Q: The target is a DUF6795 domain-containing protein from Vibrio, possibly a single domain of it.
Target sequence: MNKEDFYEYTPHISGKIFNHKNPIANQEIVFGINSEKVNKEIICKTDNNGSFSFNSIFVERDKETEVIFSEKRVSLYIITEYEGKRAILWNSTLSGFEVTDFERNNLGSLRCDLDSPITSFSFRNENANSAPIYVYSQCSLFGYFESEAIGE
Starting nanobody: QVQLQESGGGLVQAGGSLRLSCAASGQTSRLFAMGWFRQAPGKEREFVALINLVDGSTYYADSVQGRFTISRDNAETTVYLQMNSLKPEDTAVYYCAASFSLFALSPDEYDYWGQGTQVTVSS

The predicted pose of the binder on its target:
Amino acid sequence: MNKEDFYEYTPHISGKIFNHKNPIANQEIVFGINSEKVNKEIICKTDNNGSFSFNSIFVERDKETEVIFSEKRVSLYIITEYEGKRAILWNSTLSGFEVTDFERNNLGSLRCDLDSPITSFSFRNENANSAPIYVYSQCSLFGYFESEAIGE
Amino acid sequence: QVQLQESGGGLVQAGGSLRLSCAASGQTSRLFAMGWFRQAPGKEREFVALINLVDGSTYYADSVQGRFTISRDNAETTVYLQMNSLKPEDTAVYYCAASFSLFALSPDEYDYWGQGTQVTVSS
Repeated sequence: MNKEDFYEYTPHISGKIFNHKNPIANQEIVFGINSEKVNKEIICKTDNNGSFSFNSIFVERDKETEVIFSEKRVSLYIITEYEGKRAILWNSTLSGFEVTDFERNNLGSLRCDLDSPITSFSFRNENANSAPIYVYSQCSLFGYFESEAIGE
Repeated sequence: QVQLQESGGGLVQAGGSLRLSCAASGQTSRLFAMGWFRQAPGKEREFVALINLVDGSTYYADSVQGRFTISRDNAETTVYLQMNSLKPEDTAVYYCAASFSLFALSPDEYDYWGQGTQVTVSS
């Protein structure tokens, strides 16, 4: 298949996890995608610096249905199990066909303190008439207009 | 795939109680929320309650706050809805739903649905 028949479904992901100031090495990180087109999990381990990464995922373009293509729901999660608790590095439900700027910028540079509370981050939708896009994370994100720690 | 199975519905008099159960099976380890919706004849599905499967926090529709309690089984992905002080207005088909999103109040935000269980509250 030609590369022109594919588009970037999820961006390159990279980040670092730590507890306070200490990198968390050799920690299993799970990246999950749930949508109509893609349902998979990818696992990696952090290195000695607590760093992790996942390659971009590309999806075959369906030129025949793009005209009638309804808004797609894509759930993403990046998680780890740390000290008996599930830590949330990223959880979002997005619609649309293309990786947005806030996705690319944040997912490419996650910095996550696993002692931080889960926070809801509100990003402006590129379509001014649409509701904000919410991302839930224990990482330091940027480019949001509002955030709120959730749960205790 | 995830399958949801409701149970515990039935006929009860006003002021009474029922406990609904929803057992999730299949690939349940990545579910972030489970909740209950209900649908009365001729009406749209409405949110009742949700529980966050990560930290156990709960959220309720105003119409059931203080009367209904959502909870979960620690050992399995089973969620319960304890319904106390039932009113005729609570009569509906109750649906269990599950989501890959931590906080979901709209039916559109739920990925899996059960078949529903009838709750009928008589005067």

A: Every structure and outcome here is a computational prediction, with nothing measured in a lab.

Q: Numbering each chain sequentially, what do the replacements S29P and R30E in the binder's CDR1 do?

A: The modelled interface holds about level, so the starting design stays. Binder S29 makes a backbone hydrogen bond to target R86, whereas proline only grazes target N34. Binder R30 forms a salt bridge with target E41 but sits near the like-charged R86. Glutamate reverses that arrangement while still resting against target Y77 and I79, which suggests either charge can find a partner here.

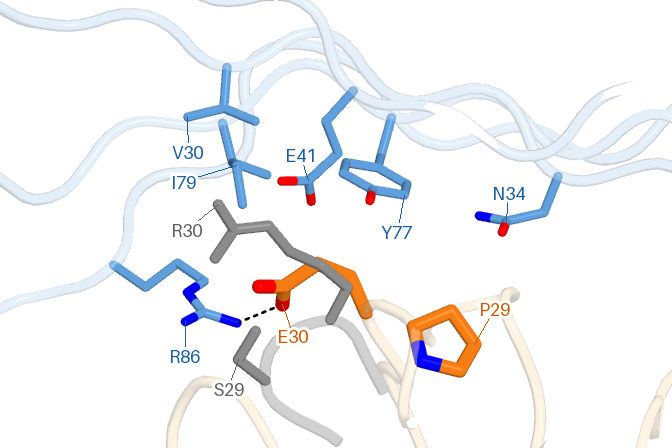
S29P and R30E near target E41, Y77, I79 and R86, with old side chains gray, new ones orange and target residues blue. Each close-up shows one of several predicted models, with close polar atoms joined by dashes; the discussion ignores those that don't recur across predictions.

Q: What about S101N with F103I, in CDR3?

A: The pair outperforms the starting design in silico and is carried forward. Both original residues only brush the target. Binder N101 now hydrogen-bonds to target T93, while I103 lies against target Y136 and I150 and makes a backbone hydrogen bond to Y136. Asparagine's amide suits a hydroxyl partner and isoleucine suits a nonpolar patch, but neither can be credited alone.

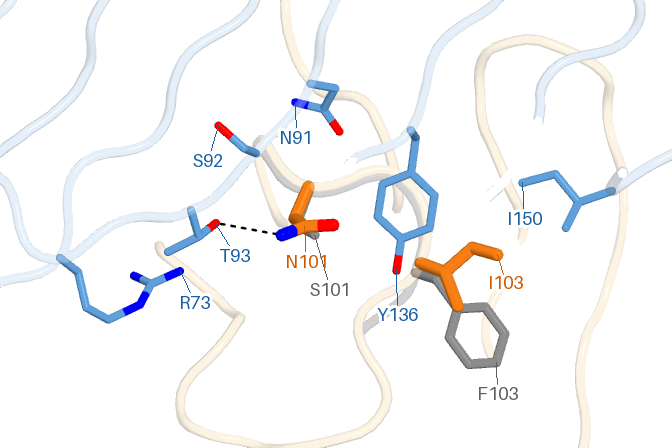
S101N and F103I with target N91, T93, Y136 and I150.

Q: How does R30S fare in CDR1?

A: It underperforms the best design so far by a wide margin and is dropped. The prediction finds no reliable binding pose. Serine is presumably too short to replace arginine's salt bridge to target E41 or its contact with Y77 and I79. Since glutamate is tolerated alongside S29P, a long, charged side chain may matter more than the sign of its charge.

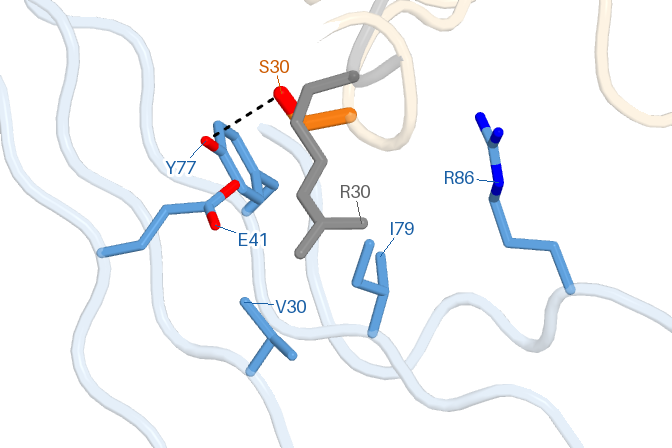
R30S with target E41, Y77, I79 and R86.

Q: And F32L, in the same loop?

A: The modelled interface improves, and L32 is kept. Phenylalanine touches target Y77, I79, I88 and N91, while leucine retains only N91, and binder L102 also loses touch with target I88. These losses do not explain the gain, though a smaller side chain may let the loops settle more comfortably.

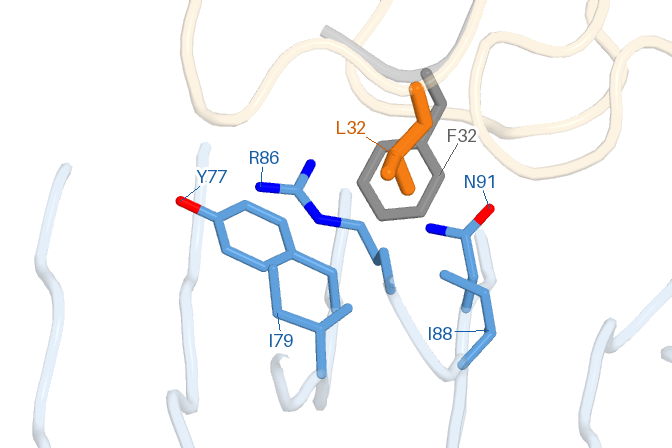
F32L with target Y77, I79, I88 and N91.

Q: What happens with F100M and I103L together in CDR3?

A: The modelled interface deteriorates sharply, so neither is kept. Binder F100 rests against target N34 and Y77 and makes a backbone hydrogen bond to N91, but methionine has no lasting contact. The pose shifts, with binder L103 meeting target Y77 in place of Y136 and I150, and binder V54 leaving target R86 and I88. Nonpolar character alone seems insufficient, though either replacement could be responsible.

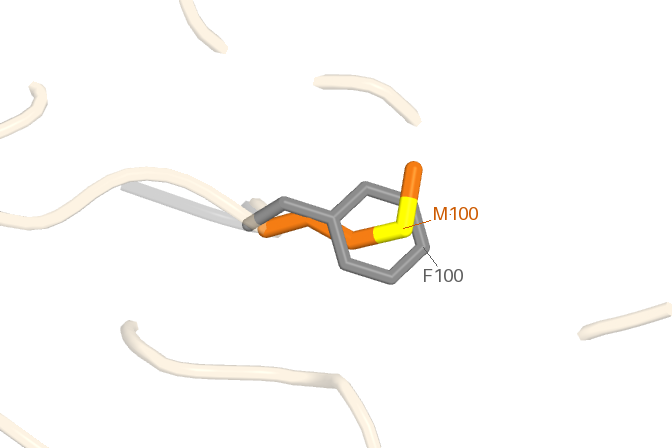
F100M with the old binder laid onto the new pose and no target residue close enough to draw.

Q: What does Y110Q do, further along CDR3?

A: It outperforms in silico and joins the best design so far. Neither tyrosine nor glutamine makes a consistent contact with the target, so the contacts offer no explanation. An effect on the loop's own shape is possible.

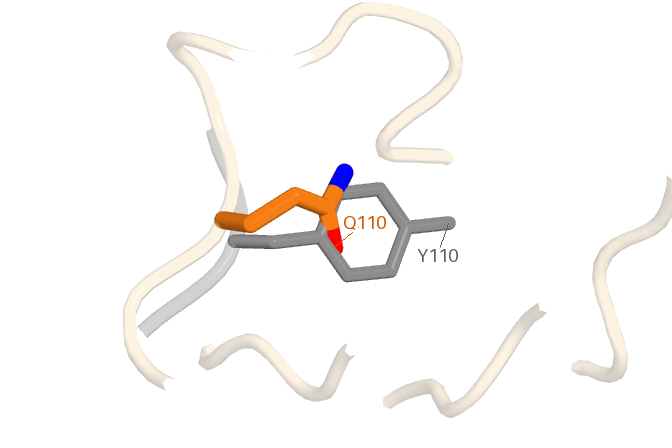
Y110Q, with no target residue close enough to draw.

Q: How does the next trial, N101Q in CDR3, turn out?

A: This one underperforms in silico, and N101 stays. Both amides hydrogen-bond to target T93, so a lost bond is not the cause. Glutamine's extra methylene may make the same bond harder to accommodate.

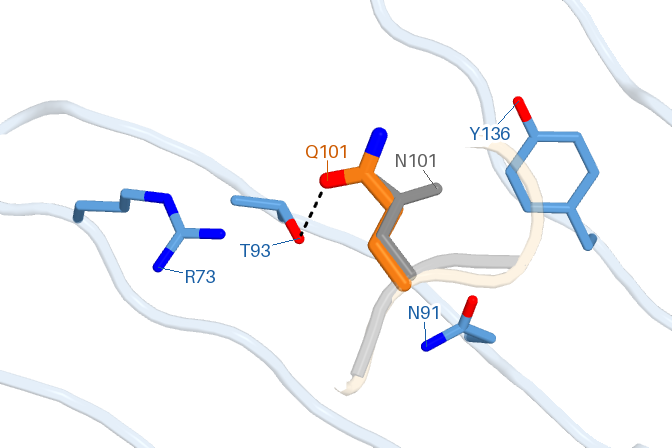
N101Q with target R73, N91, T93 and Y136.

Q: What about D55H in CDR2?

A: The modelled interface is essentially unchanged, and D55 remains. Aspartate skims target I118, I150 and G151, while histidine settles against G151. Neither that contact nor the loss of the negative charge appears to count for much among these target loops.

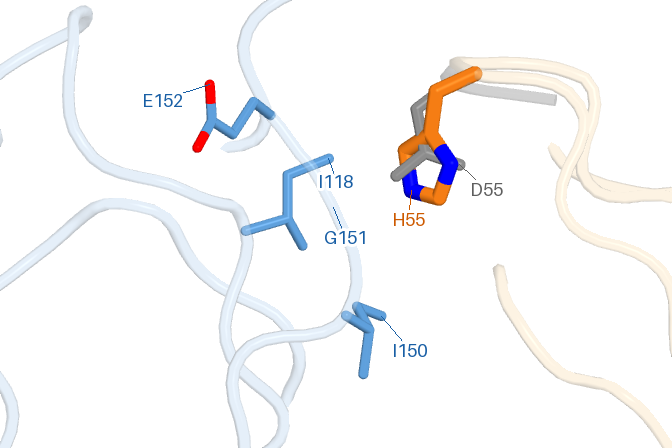
D55H with target I118, I150, G151 and E152.

Q: And L102R in CDR3?

A: The design underperforms severely in silico, so leucine stays. Binder L102 nestles against target I88 and Y136, with its backbone hydrogen-bonded to N91. With arginine, no dependable pose emerges. A long, charged side chain probably fits poorly where leucine meets largely nonpolar surfaces.

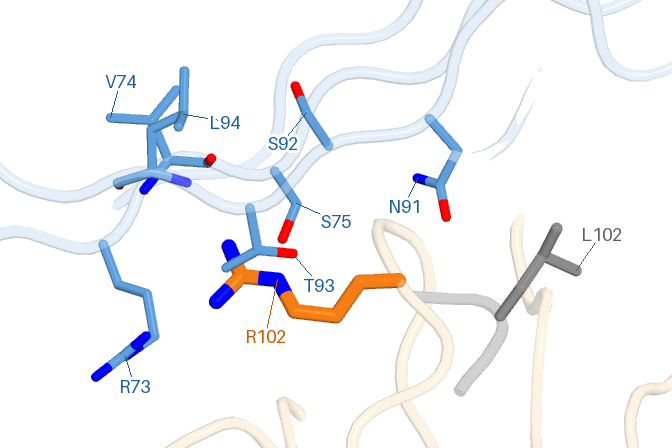
L102R laid onto the earlier design's pose, with target R73, S75, N91 and T93.

Q: What comes of V54Y in CDR2?

A: The modelled interface deteriorates, and valine is retained. Binder V54 sits against target R86 and I88. Tyrosine keeps those contacts, reaches target I118 and hydrogen-bonds to the backbone of R86. Elsewhere, binder R30 gains contact with target I79, and binder F100 and D111 with target S75. The added contacts do not account for the decline, though the larger ring may disturb the overall fit.

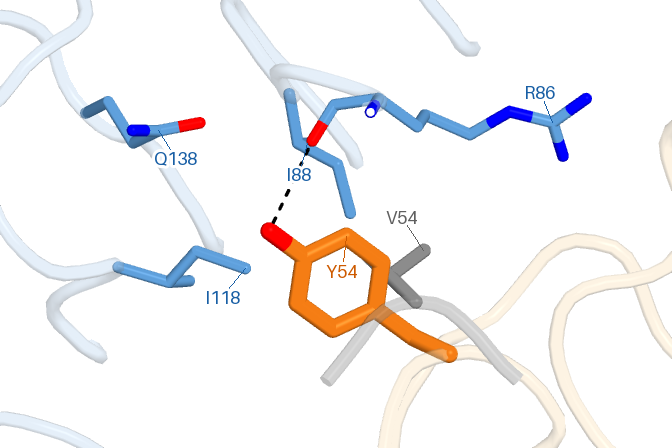
V54Y with target R86, I88 and I118.

Q: How does S29E compare, in CDR1?

A: It performs about as well in silico, and the best design so far keeps serine. Both residues hydrogen-bond to target R86 through the binder's backbone, which probably makes the side chain unimportant. Proline loses this bond in the earlier paired trial with no net cost, so even the bond may be dispensable.

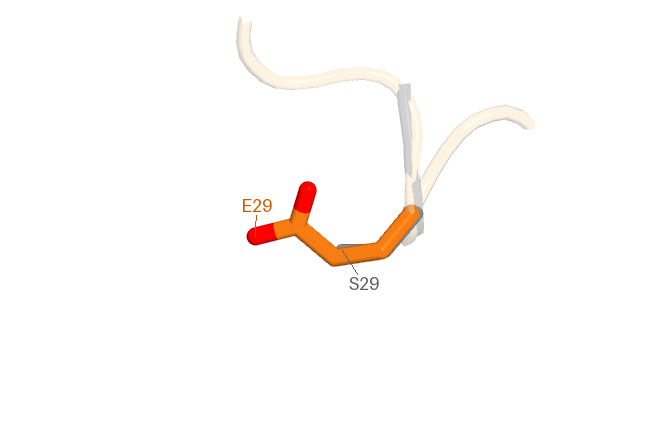
S29E, with no target residue close enough to draw.

Q: What does F100W do in CDR3?

A: The modelled interface deteriorates greatly, and F100 stays. Tryptophan preserves the contacts with target N34 and Y77 and the backbone hydrogen bond to N91, so the contacts leave the drop unexplained. Given that the methionine-containing variant also fares poorly, the site may favor phenylalanine's particular size and shape.

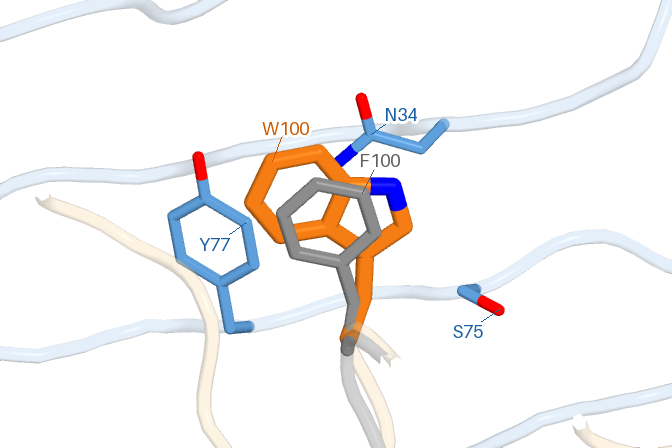
F100W with target N34, S75 and Y77.

Q: And V54Y combined with D108Q in CDR3?

A: The combination underperforms in silico and is set aside. Binder Y54 again adds contact with target I118 and a hydrogen bond to the backbone of R86. Binder D108 makes a backbone hydrogen bond to target R73, whereas glutamine only grazes R73 and T93. Binder E109 gains contact with target T93, but I103 loses target I150. Since V54Y also underperforms alone, D108Q cannot be assigned the blame.

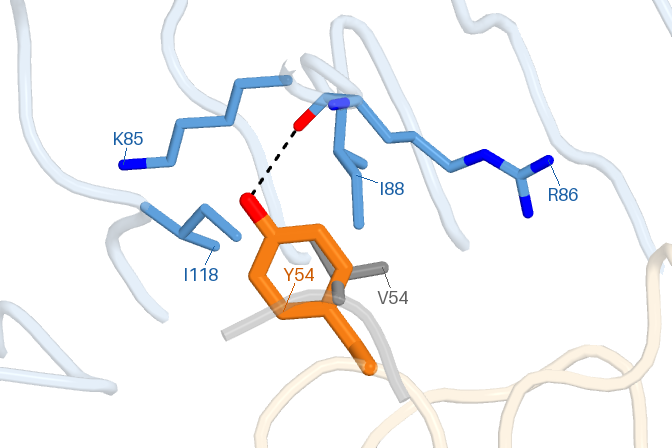
V54Y in the paired variant, with target R86, I88 and I118.

Q: What about L32W in CDR1 with D108G in CDR3?

A: Together they underperform heavily in silico, and neither is carried forward. Tryptophan trades leucine's contact with target N91 for Y77, I79, R86 and I88, while glycine loses the backbone hydrogen bond to target R73. Binder D111 gains a hydrogen bond to target S75, but binder R30 leaves target V30 and binder V54 leaves target R86. Crowding would fit leucine's advantage over phenylalanine, although glycine could also loosen CDR3, and this trial cannot separate the two.

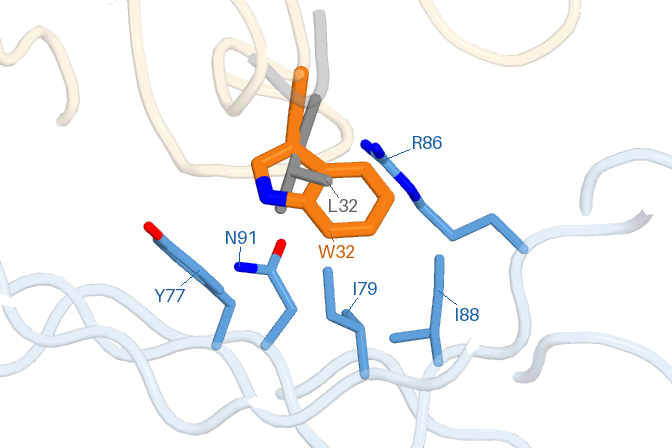
L32W with target Y77, I79, R86, I88 and N91.

Q: How does S57G fare in CDR2?

A: The modelled interface neither improves nor deteriorates appreciably, so serine stays. Binder S57 hydrogen-bonds to the backbone of target G151, and glycine has no lasting contact. That bond apparently contributes little.

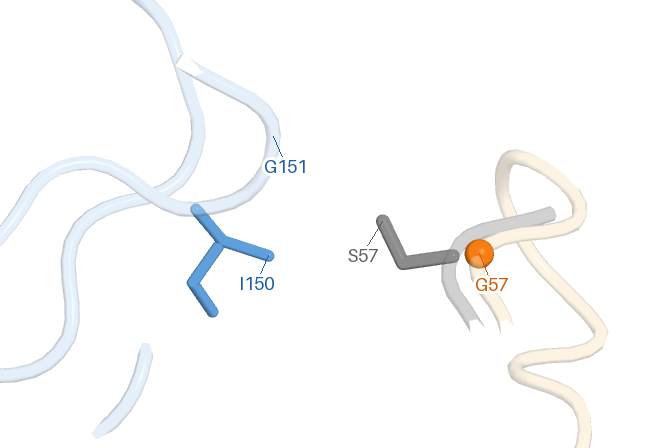
S57G with target I150 and G151.

Q: Which design is best overall?

A: The one carrying F32L, S101N, F103I and Y110Q. It far outperforms the starting design in silico, and its interface is predicted with confidence.
Final sequence: QVQLQESGGGLVQAGGSLRLSCAASGQTSRLLAMGWFRQAPGKEREFVALINLVDGSTYYADSVQGRFTISRDNAETTVYLQMNSLKPEDTAVYYCAASFNLIALSPDEQDYWGQGTQVTVSS

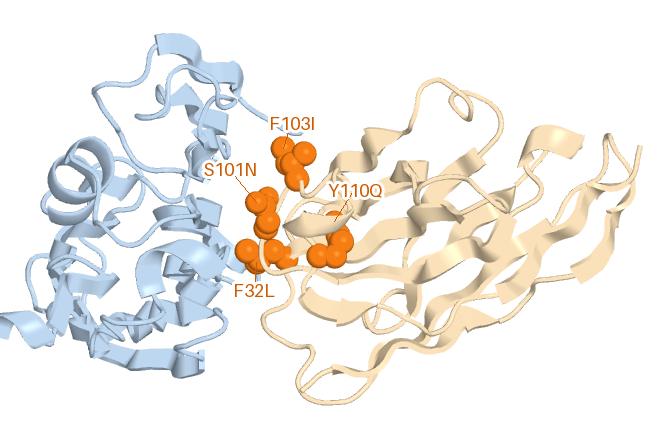
The final complex, with the target pale blue, the binder pale orange and the side chains that differ from the start as orange spheres.

Q: What does this target want from a binder?

A: The predictions favor a CDR3 that lies against the target's strands with closely fitting side chains. On the binder, that means phenylalanine at 100 against target N34 and Y77, asparagine at 101 bonding to target T93, and leucine at 102 against target I88 and Y136. Isoleucine at 103 meets target Y136 and I150, though its benefit is seen only together with N101. Backbone hydrogen bonds tie binder F100 and L102 to target N91, and binder D108 to target R73.

Outside CDR3, the predictions favor a long, charged residue at binder position 30, between target E41 and R86, and modestly sized nonpolar residues at 32 and 54, namely leucine and valine. Glutamine is preferred to tyrosine at 110 without steady contact, while binder positions 29, 55 and 57 tolerate the replacements tried.

They disfavor serine at 30, arginine at 102, and extra bulk at 54, 100, 101 and probably 32. On this target, adding contacts does not reliably improve the modelled interface.